# Nanobody swaps against a nuclear transport factor 2 family protein

The target is a nuclear transport factor 2 family protein from Actinomycetes.

Target sequence: MKTTFLRRGLTVLIAGVIGAAAMTGSADADSARWKPDVVAQWAAAWNGGDPQALAKLFTHDATYTDYGVNKVSTGRDGVAAWKYGTDQLIADVRITVKSSFRGGDRIAVETIYAGHIKGAPTPFAVPTTTILELRGTLISADRDYYSLATLLAQSGLPADWTPPTA

Starting nanobody, numbered sequentially along the chain: EVQLVESGGGLVQPGGSLRLSCAASGFTFDDSNMGWFRQAPGQEREFVAWIFPDADIIYYSDSAKGRFTISRDNAKNTVYLQMNSLKPEDTGVYFCAKKVYDQKLGRAVLSWGQGTQVTVSS

This is the structural model for those sequences.
């Protein structure tokens, strides 16, 4: 069973990200600080079909950790492989950013992580928190936190379900 | 008790349109994951469309994409499936479905309506 994603019911902000002027401390006088929003780019890369679009947002030595399945991927090649493998298992992956805040070189992102595991009765949509660590404009670490148990239950799968052996 | 009542099926020519409705009762509608499946003669039920409580999160099968639109009306406790550009292969019984947690199994299962027949034939 293959679920076709349609972006019509899910809005992803792709346009040049407005500066997060609302993320000021008291008396912050930055008047026109505009930068590409790394959170928006990260979500857009996950929502697209090109693993390299995601990987290029990362440093060459970055780590990507998915704590739902306890998998660590290293470097741009590891990030690309993780995105590719995710898309092979899950149709129509969709990341919806609900909020984010930044402290220093870390960004906390609240999302809804949705998809349809190929062959599962129904799609899932689970809340997820991601911590992004930045080095310059690139992501040096990505740590994803979500409940695998909730994801599987929403999908109509048993709690001990594992992907088919490749 | 969960009750799902489908309506709006019928006979239609290829290229035609139908709007299916699923009137729901016996549960908190606004928090429910709901969708549509269909079953052609001799086939297993297949996924068609799904809508989460946040109506911005919607999924379609490949065959429904671009032709069908799922929506919900929380005030009327109703889920809709607008079907446009219908083809003979869309023929089947369309079932409304709701995700229900089964404590004995420890997972979500589906609660079904009785179905409504859609026949696309010239």
């Amino acid at each position: 069973m293959k679920t076709t994603f349609l972006r019509r019911g899910l809005t992803v902000l792709i346009a040049g990200v407005i500066g997060a002027a609302a993320m000021t401390g008291s008396a912050d006088a930055d008047s026109a600080r505009w930068k590409p929003d790394v959170v928006a780019q990260w979500a857009a890369a996950w929502n697209g079909g090109d693993p390299q679009a995601l990987a290029k947002l990362f440093t060459h030595d970055a780590t990507y950790t998915d704590y739902g399945v306890n998998k660590v991927s290293t470097g741009r090649d590891g990030v690309a492989a993780w995105k590719y493998g995710t898309d092979q298992l899950i149709a129509d992956v969709r990341i919806t950013v609900k909020s984010s805040f930044r402290g220093g070189d870390r960004i906390a992102v609240e999302t809804i992580y949705a998809g349809h595991i190929k062959g599962a009765p129904t799609p899932f949509a689970v809340p997820t928190t991601t911590i992004l660590e930045l080095r310059g404009t690139l992501i040096s670490a990505d740590r994803d936190y979500y409940s695998l148990a909730t994801l599987l239950a929403q999908s109509g799968l048993p709690a001990d379900w594992t992907p088919p052996t490749a | 008790e969960v009750q799902l009542v489908e309506s709006g099926g019928g006979l239609v020519q290829p290229g035609g349109s139908l709007r299916l409705s699923c009137a729901a009762s016996g549960f908190t509608f606004d928090d429910s994951n709901m969708g549509w499946f269909r079953q052609a003669p001799g086939q297993e039920r297949e996924f068609v469309a799904w809508i989460f409580p946040d109506a911005d999160i919607i999924y379609y099968s490949d065959s429904a994409k671009g032709r069908f639109t799922i929506s919900r009306d929380n005030a009327k406790n109703t889920v809709y499936l607008q079907m446009n550009s219908l083809k003979p292969e869309d023929t089947g019984v369309y079932f409304c479905a709701k995700k229900v947690y089964d404590q004995k199994l420890g997972r979500a299962v589906l609660s079904w309506g009785q179905g409504t027949q859609v026949t696309v034939s010239s």

Every structure and change in binding here is predicted by computation, not measured.

## Step 1: p.Lys104Ser

Binder Lys104, in CDR3, has no stable contact with the target. With serine, predicted binding is stronger, and this design becomes the incumbent.

Ser104 makes no stable contact either. Binder Tyr59 gains packing on target His116, while binder Ile57 loses it on target Ile112 and Ala125, as does binder Lys99 on target Gln154. These changes do not explain the gain.

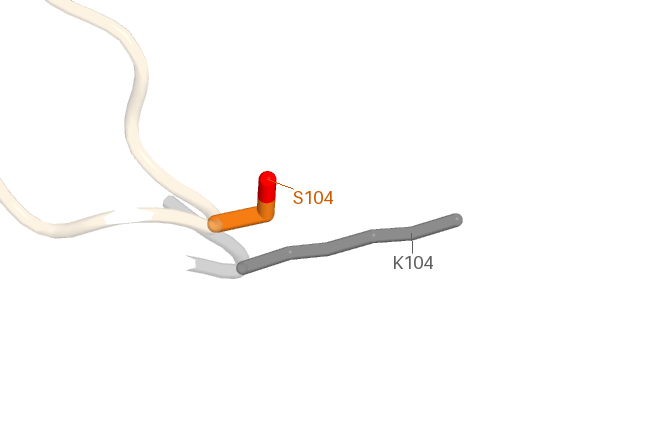
The p.Lys104Ser swap, old side chain gray and new orange, with no target residue (blue in close-ups) near enough to draw. Dashes in these pictures mark polar contacts in a single prediction; the text counts only contacts that most of the models share.

## Step 2: p.Lys99Arg

In CDR3, Lys99 rests against target Thr122 and hydrogen-bonds to the target backbone at Pro123 and Gln154. The swap is expected to help, and it joins Ser104 in the incumbent.

Arg99 keeps the bond to target Gln154 and also packs against that residue, giving up the other contacts. Its longer reach and flat guanidinium group may suit this helical site.

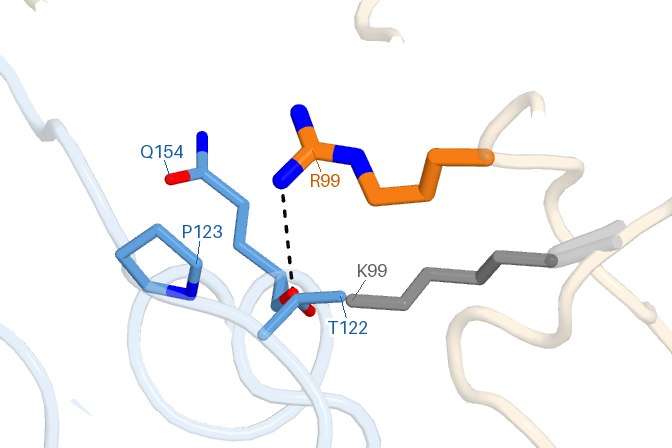
The p.Lys99Arg swap beside target Thr122, Pro123 and Gln154.

## Step 3: p.Trp50Ser

Trp50, in CDR2, lies against the target loop residues Thr122 and Pro123. Serine brings a large predicted loss, so the incumbent stands.

The variant cannot be placed on the target with confidence. A small polar side chain probably cannot replace the broad surface that the indole offers this loop.

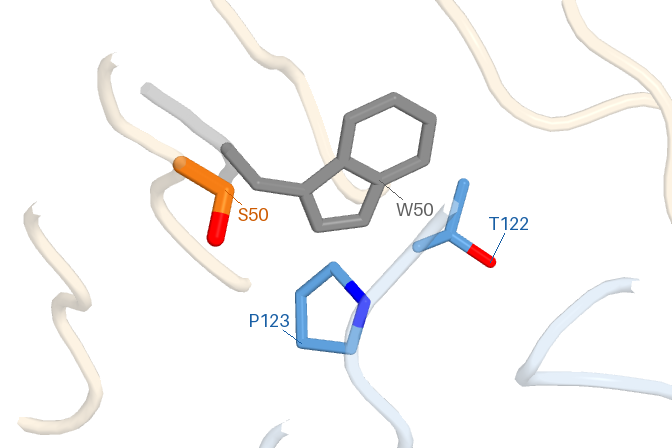
The p.Trp50Ser swap with target Thr122 and Pro123.

## Step 4: p.Trp50Tyr

Tyrosine now replaces the binder tryptophan that covers target Thr122 and Pro123. The modelled interaction gets much weaker, and Trp50 stays.

Tyr50 reaches the same residues, so an aromatic ring in contact is evidently insufficient. Taken with serine, this suggests that the size and shape of the indole matter.

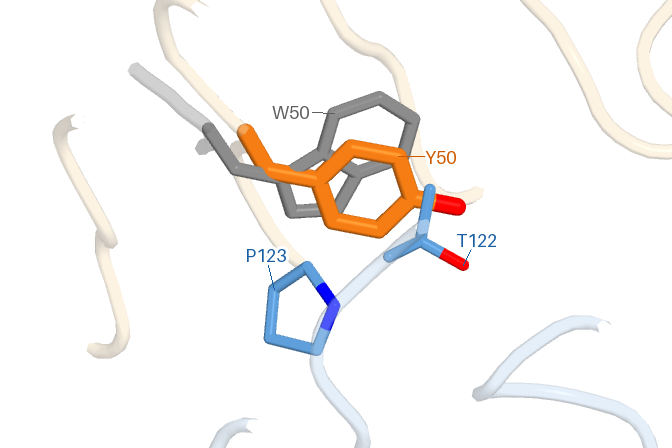
Target Thr122 and Pro123 around the p.Trp50Tyr swap.

## Step 5: p.Phe52Gln

Phe52 of CDR2 sits on target Pro123, Phe124 and Ala125, where a loop runs into a strand. The glutamine variant is predicted to bind far more weakly and is dropped.

No reliable pose emerges. A flexible polar amide is probably a poor substitute for a phenyl ring on this nonpolar stretch.

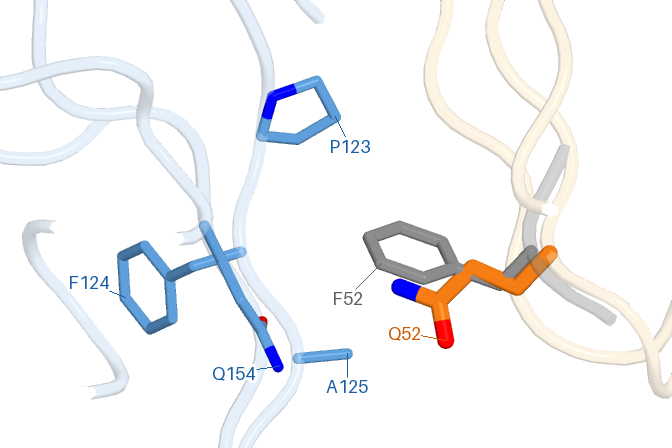
The p.Phe52Gln variant laid onto the earlier design's pose, with target Pro123, Phe124, Ala125 and Gln154.

## Step 6: p.Ile57Val

In the incumbent, CDR2 residue Ile57 contacts the target strand residues Ile112 and Ala125. Shortening it to valine is expected to hurt, so isoleucine remains.

Val57 only grazes target Arg94 and Ala114. With one carbon fewer, it seems too short to maintain the hydrophobic packing.

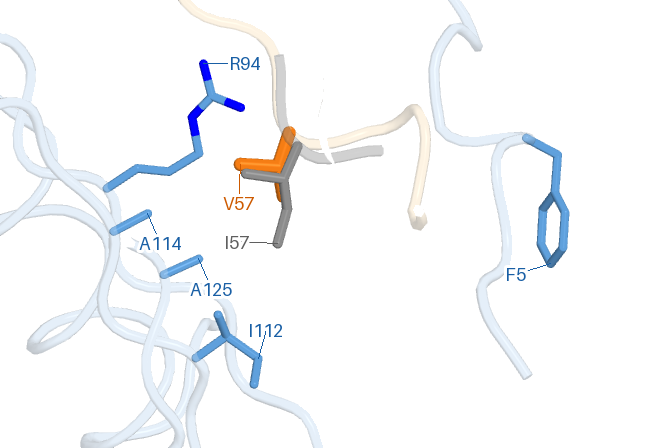
The p.Ile57Val swap among target Phe5, Arg94, Ile112, Ala114 and Ala125.

## Step 7: p.Tyr101Ile

Tyr101, in CDR3, just brushes target Ala153. Predicted binding is about the same with isoleucine, and the swap is not kept.

Ile101 has no lasting target contact, which suggests that the tyrosine's glancing touch contributes little.

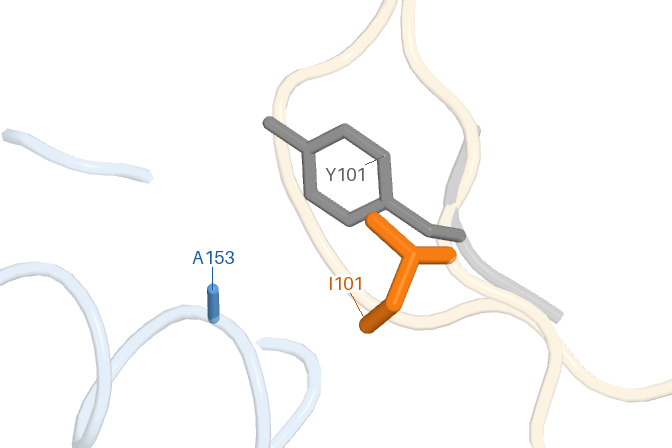
The p.Tyr101Ile swap near target Ala153.

## Step 8: p.Arg99Asn

Binder Arg99 leans on target Gln154 and hydrogen-bonds to its backbone. Asparagine leaves the modelled interaction essentially unchanged, and the incumbent keeps arginine.

Asn99 preserves the backbone bond in a shifted pose. Framework Phe37 gains contact with target Thr122, while binder Arg107 leaves target Gly156 and binder Ala108 loses its backbone bond to target Ala153. Positive charge therefore appears dispensable at position 99.

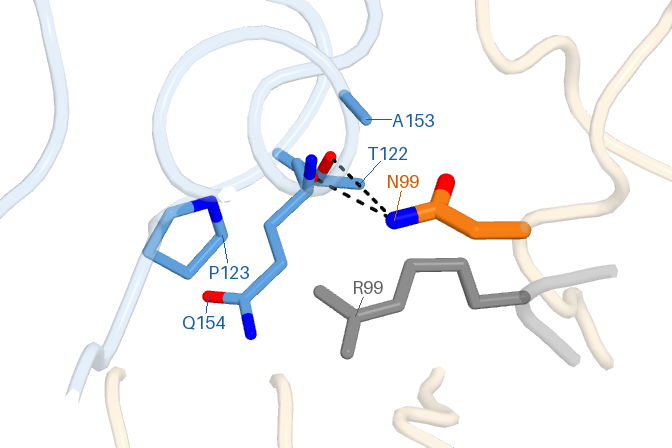
The p.Arg99Asn swap with target Thr122, Pro123, Ala153 and Gln154.

## Step 9: p.Phe52Tyr

This swap adds a hydroxyl to the binder ring that lies over target Pro123, Phe124 and Ala125. Predicted binding is much weaker, and Phe52 is retained.

The variant's placement is uncertain, so its contacts offer no explanation. The site may lack room for the hydroxyl, or bury it without a partner.

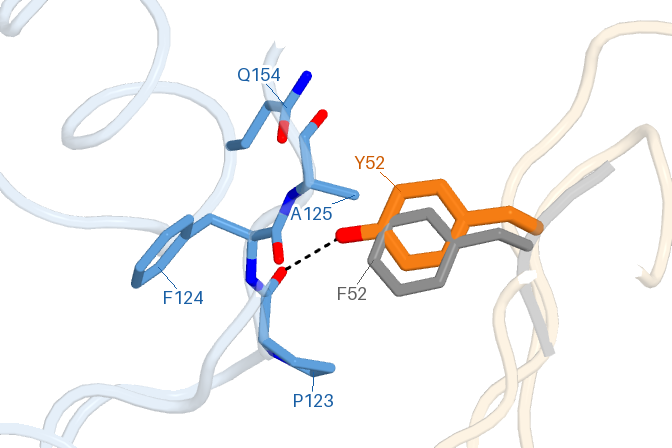
The p.Phe52Tyr swap beside target Pro123, Phe124, Ala125 and Gln154.

## Step 10: p.Phe52Met

Methionine takes the place of binder Phe52 against target Pro123, Phe124 and Ala125. The result is a large predicted loss, leaving the incumbent as it is.

Met52 touches the same residues, so hydrophobic contact alone seems inadequate. All three replacements fit a preference for a flat, rigid ring without a polar group.

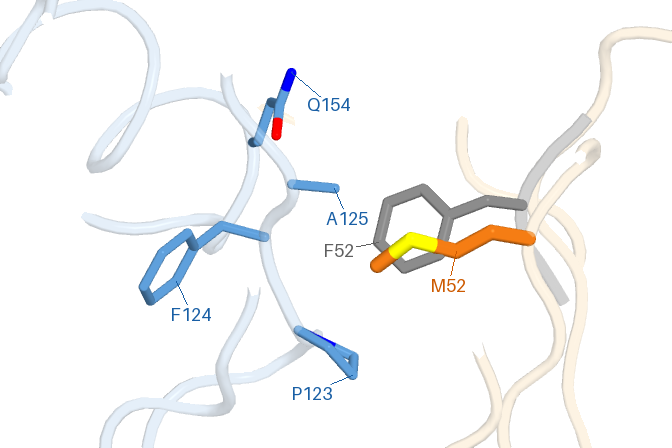
Target Pro123, Phe124, Ala125 and Gln154 around the p.Phe52Met swap.

## Step 11: p.Tyr59Thr

Tyr59, in CDR2, contacts target Thr3, Phe5, Ala114, Gly115, His116 and Pro123, and hydrogen-bonds to the target backbone at Asp92, Ala114 and Gly115. Threonine is expected neither to help nor to hurt appreciably, and is not adopted.

Thr59 packs against target Asp92, Gly115 and Pro123 as the pose shifts. Binder Asp54 gains a salt bridge to target Lys98, the backbone of binder Tyr60 bonds to target Asp92, and binder Arg99 meets target Thr122. These additions may offset the tyrosine's lost hydrogen bonds.

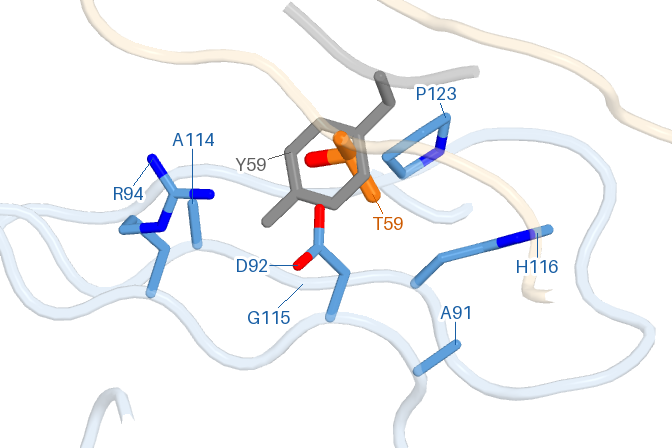
The p.Tyr59Thr swap with target residues including Asp92, Ala114, Gly115, His116 and Pro123.

## Step 12: p.Ala55Gln

Ala55 of CDR2 makes only marginal contact with target Arg8. With glutamine, predicted binding holds about level, and the incumbent is unchanged.

Gln55 finds no consistent partner on the target, so its added length and polarity probably go unused.

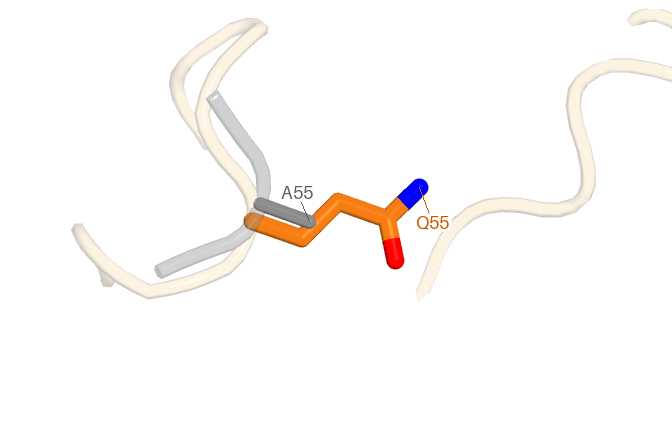
The p.Ala55Gln swap, with no target residue close enough to show.

## Step 13: p.Arg107Phe

In CDR3, Arg107 lies along target Ala153, Gly156, Leu157 and Pro158. The modelled interaction gets far weaker with phenylalanine, and the swap is discarded.

Phe107 meets the same residues, though the pose shifts. The contacts do not explain the loss; the rigid ring may adapt less well than a flexible, charged chain.

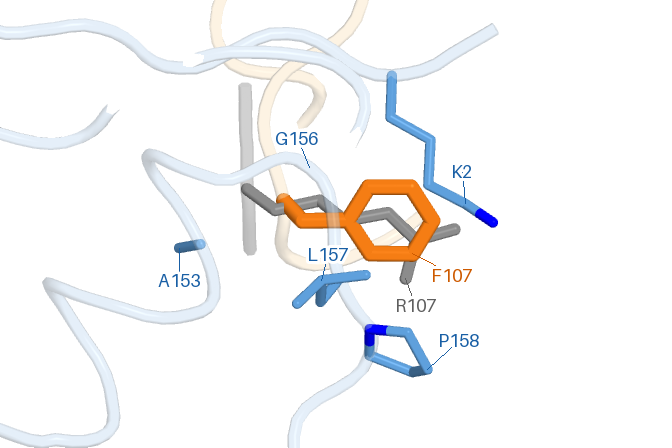
The p.Arg107Phe swap, old binder laid onto the new pose, with target Lys2, Ala153, Gly156, Leu157 and Pro158.

## Step 14: p.Ala55Pro

Proline replaces binder Ala55, which only skims target Arg8. This variant is predicted to bind more tightly and becomes the incumbent.

Pro55 itself only lightly touches target Thr96 and Ile112, but the pose shifts. Binder Phe37 now packs against target Thr122, and binder Arg99 hydrogen-bonds to that threonine and to the backbone of target Ala153. Binder Arg107 loses contact with target Gly156, Leu157 and Pro158. Since glutamine makes little difference here, proline may act by restricting the CDR2 backbone and reseating the binder.

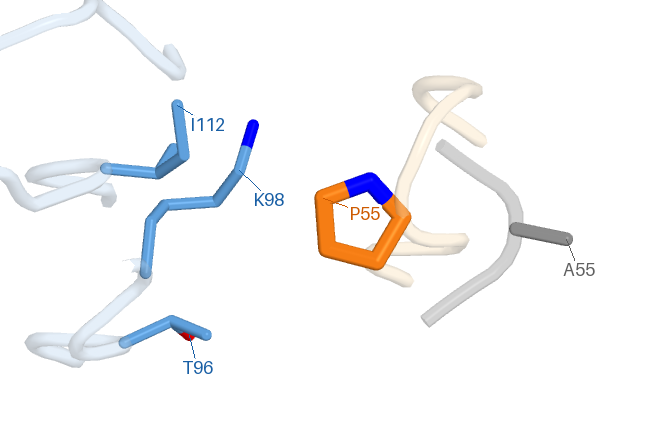
The p.Ala55Pro swap, old binder laid onto the new pose, with target Thr96, Lys98 and Ile112.

## Step 15: p.Leu110Ile

Leu110, in CDR3, is in faint contact with target Thr122. Its isomer is expected to hurt greatly, so leucine stays.

Ile110 packs against that threonine and binder Asp54 gains a salt bridge to target Lys98, but binder Arg99 loses its bond to the backbone of target Ala153. Branching nearer the backbone may disturb the fit around target Thr122, although the contacts do not clearly account for so large a loss.

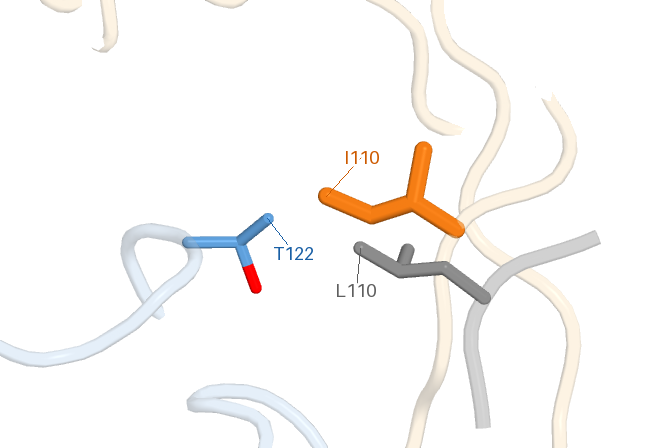
The p.Leu110Ile swap next to target Thr122.

## The resulting design

The best design carries p.Ala55Pro, p.Lys99Arg and p.Lys104Ser. It is predicted to bind far more tightly than the starting nanobody, and its interface is modelled with confidence.

Final sequence: EVQLVESGGGLVQPGGSLRLSCAASGFTFDDSNMGWFRQAPGQEREFVAWIFPDPDIIYYSDSAKGRFTISRDNAKNTVYLQMNSLKPEDTGVYFCAKRVYDQSLGRAVLSWGQGTQVTVSS

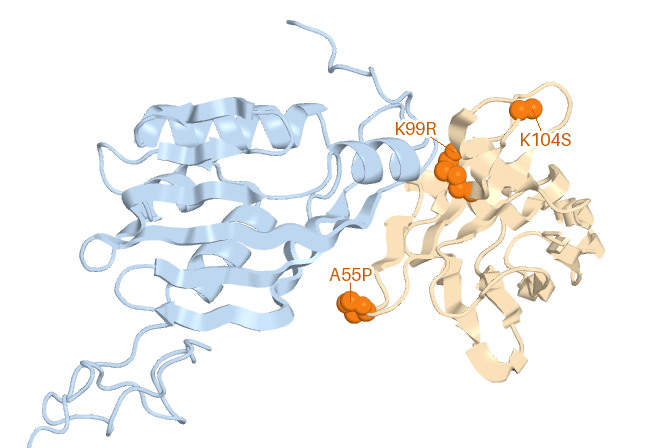
The whole final complex, target pale blue and binder pale orange, with side chains that differ from the start as orange spheres.

## What this target wants from a binder

The predictions favor close aromatic packing on the target stretch from Thr122 to Ala125. Binder Trp50 and Phe52 supply it, and every replacement tried, even an aromatic one, brings a large predicted loss. Framework Phe37 and Phe47 also contact this stretch but are untested.

Nearby, binder position 57 favors isoleucine over the shorter valine for reaching target Ile112. Binder Tyr59 bonds to the target backbone, though threonine is tolerated, and framework Lys65 forms a salt bridge with target Asp92. At binder position 99, the models favor a hydrogen-bond donor near target Ala153 and Gln154, with arginine ahead of lysine and asparagine about level with arginine. Binder Pro55 and Ser104 are favored despite little or no direct contact.

The predictions argue against changing binder Trp50 or Phe52, and against phenylalanine at binder position 107 or isoleucine at 110. Even a conservative swap that keeps its contacts can greatly weaken modelled binding to this surface.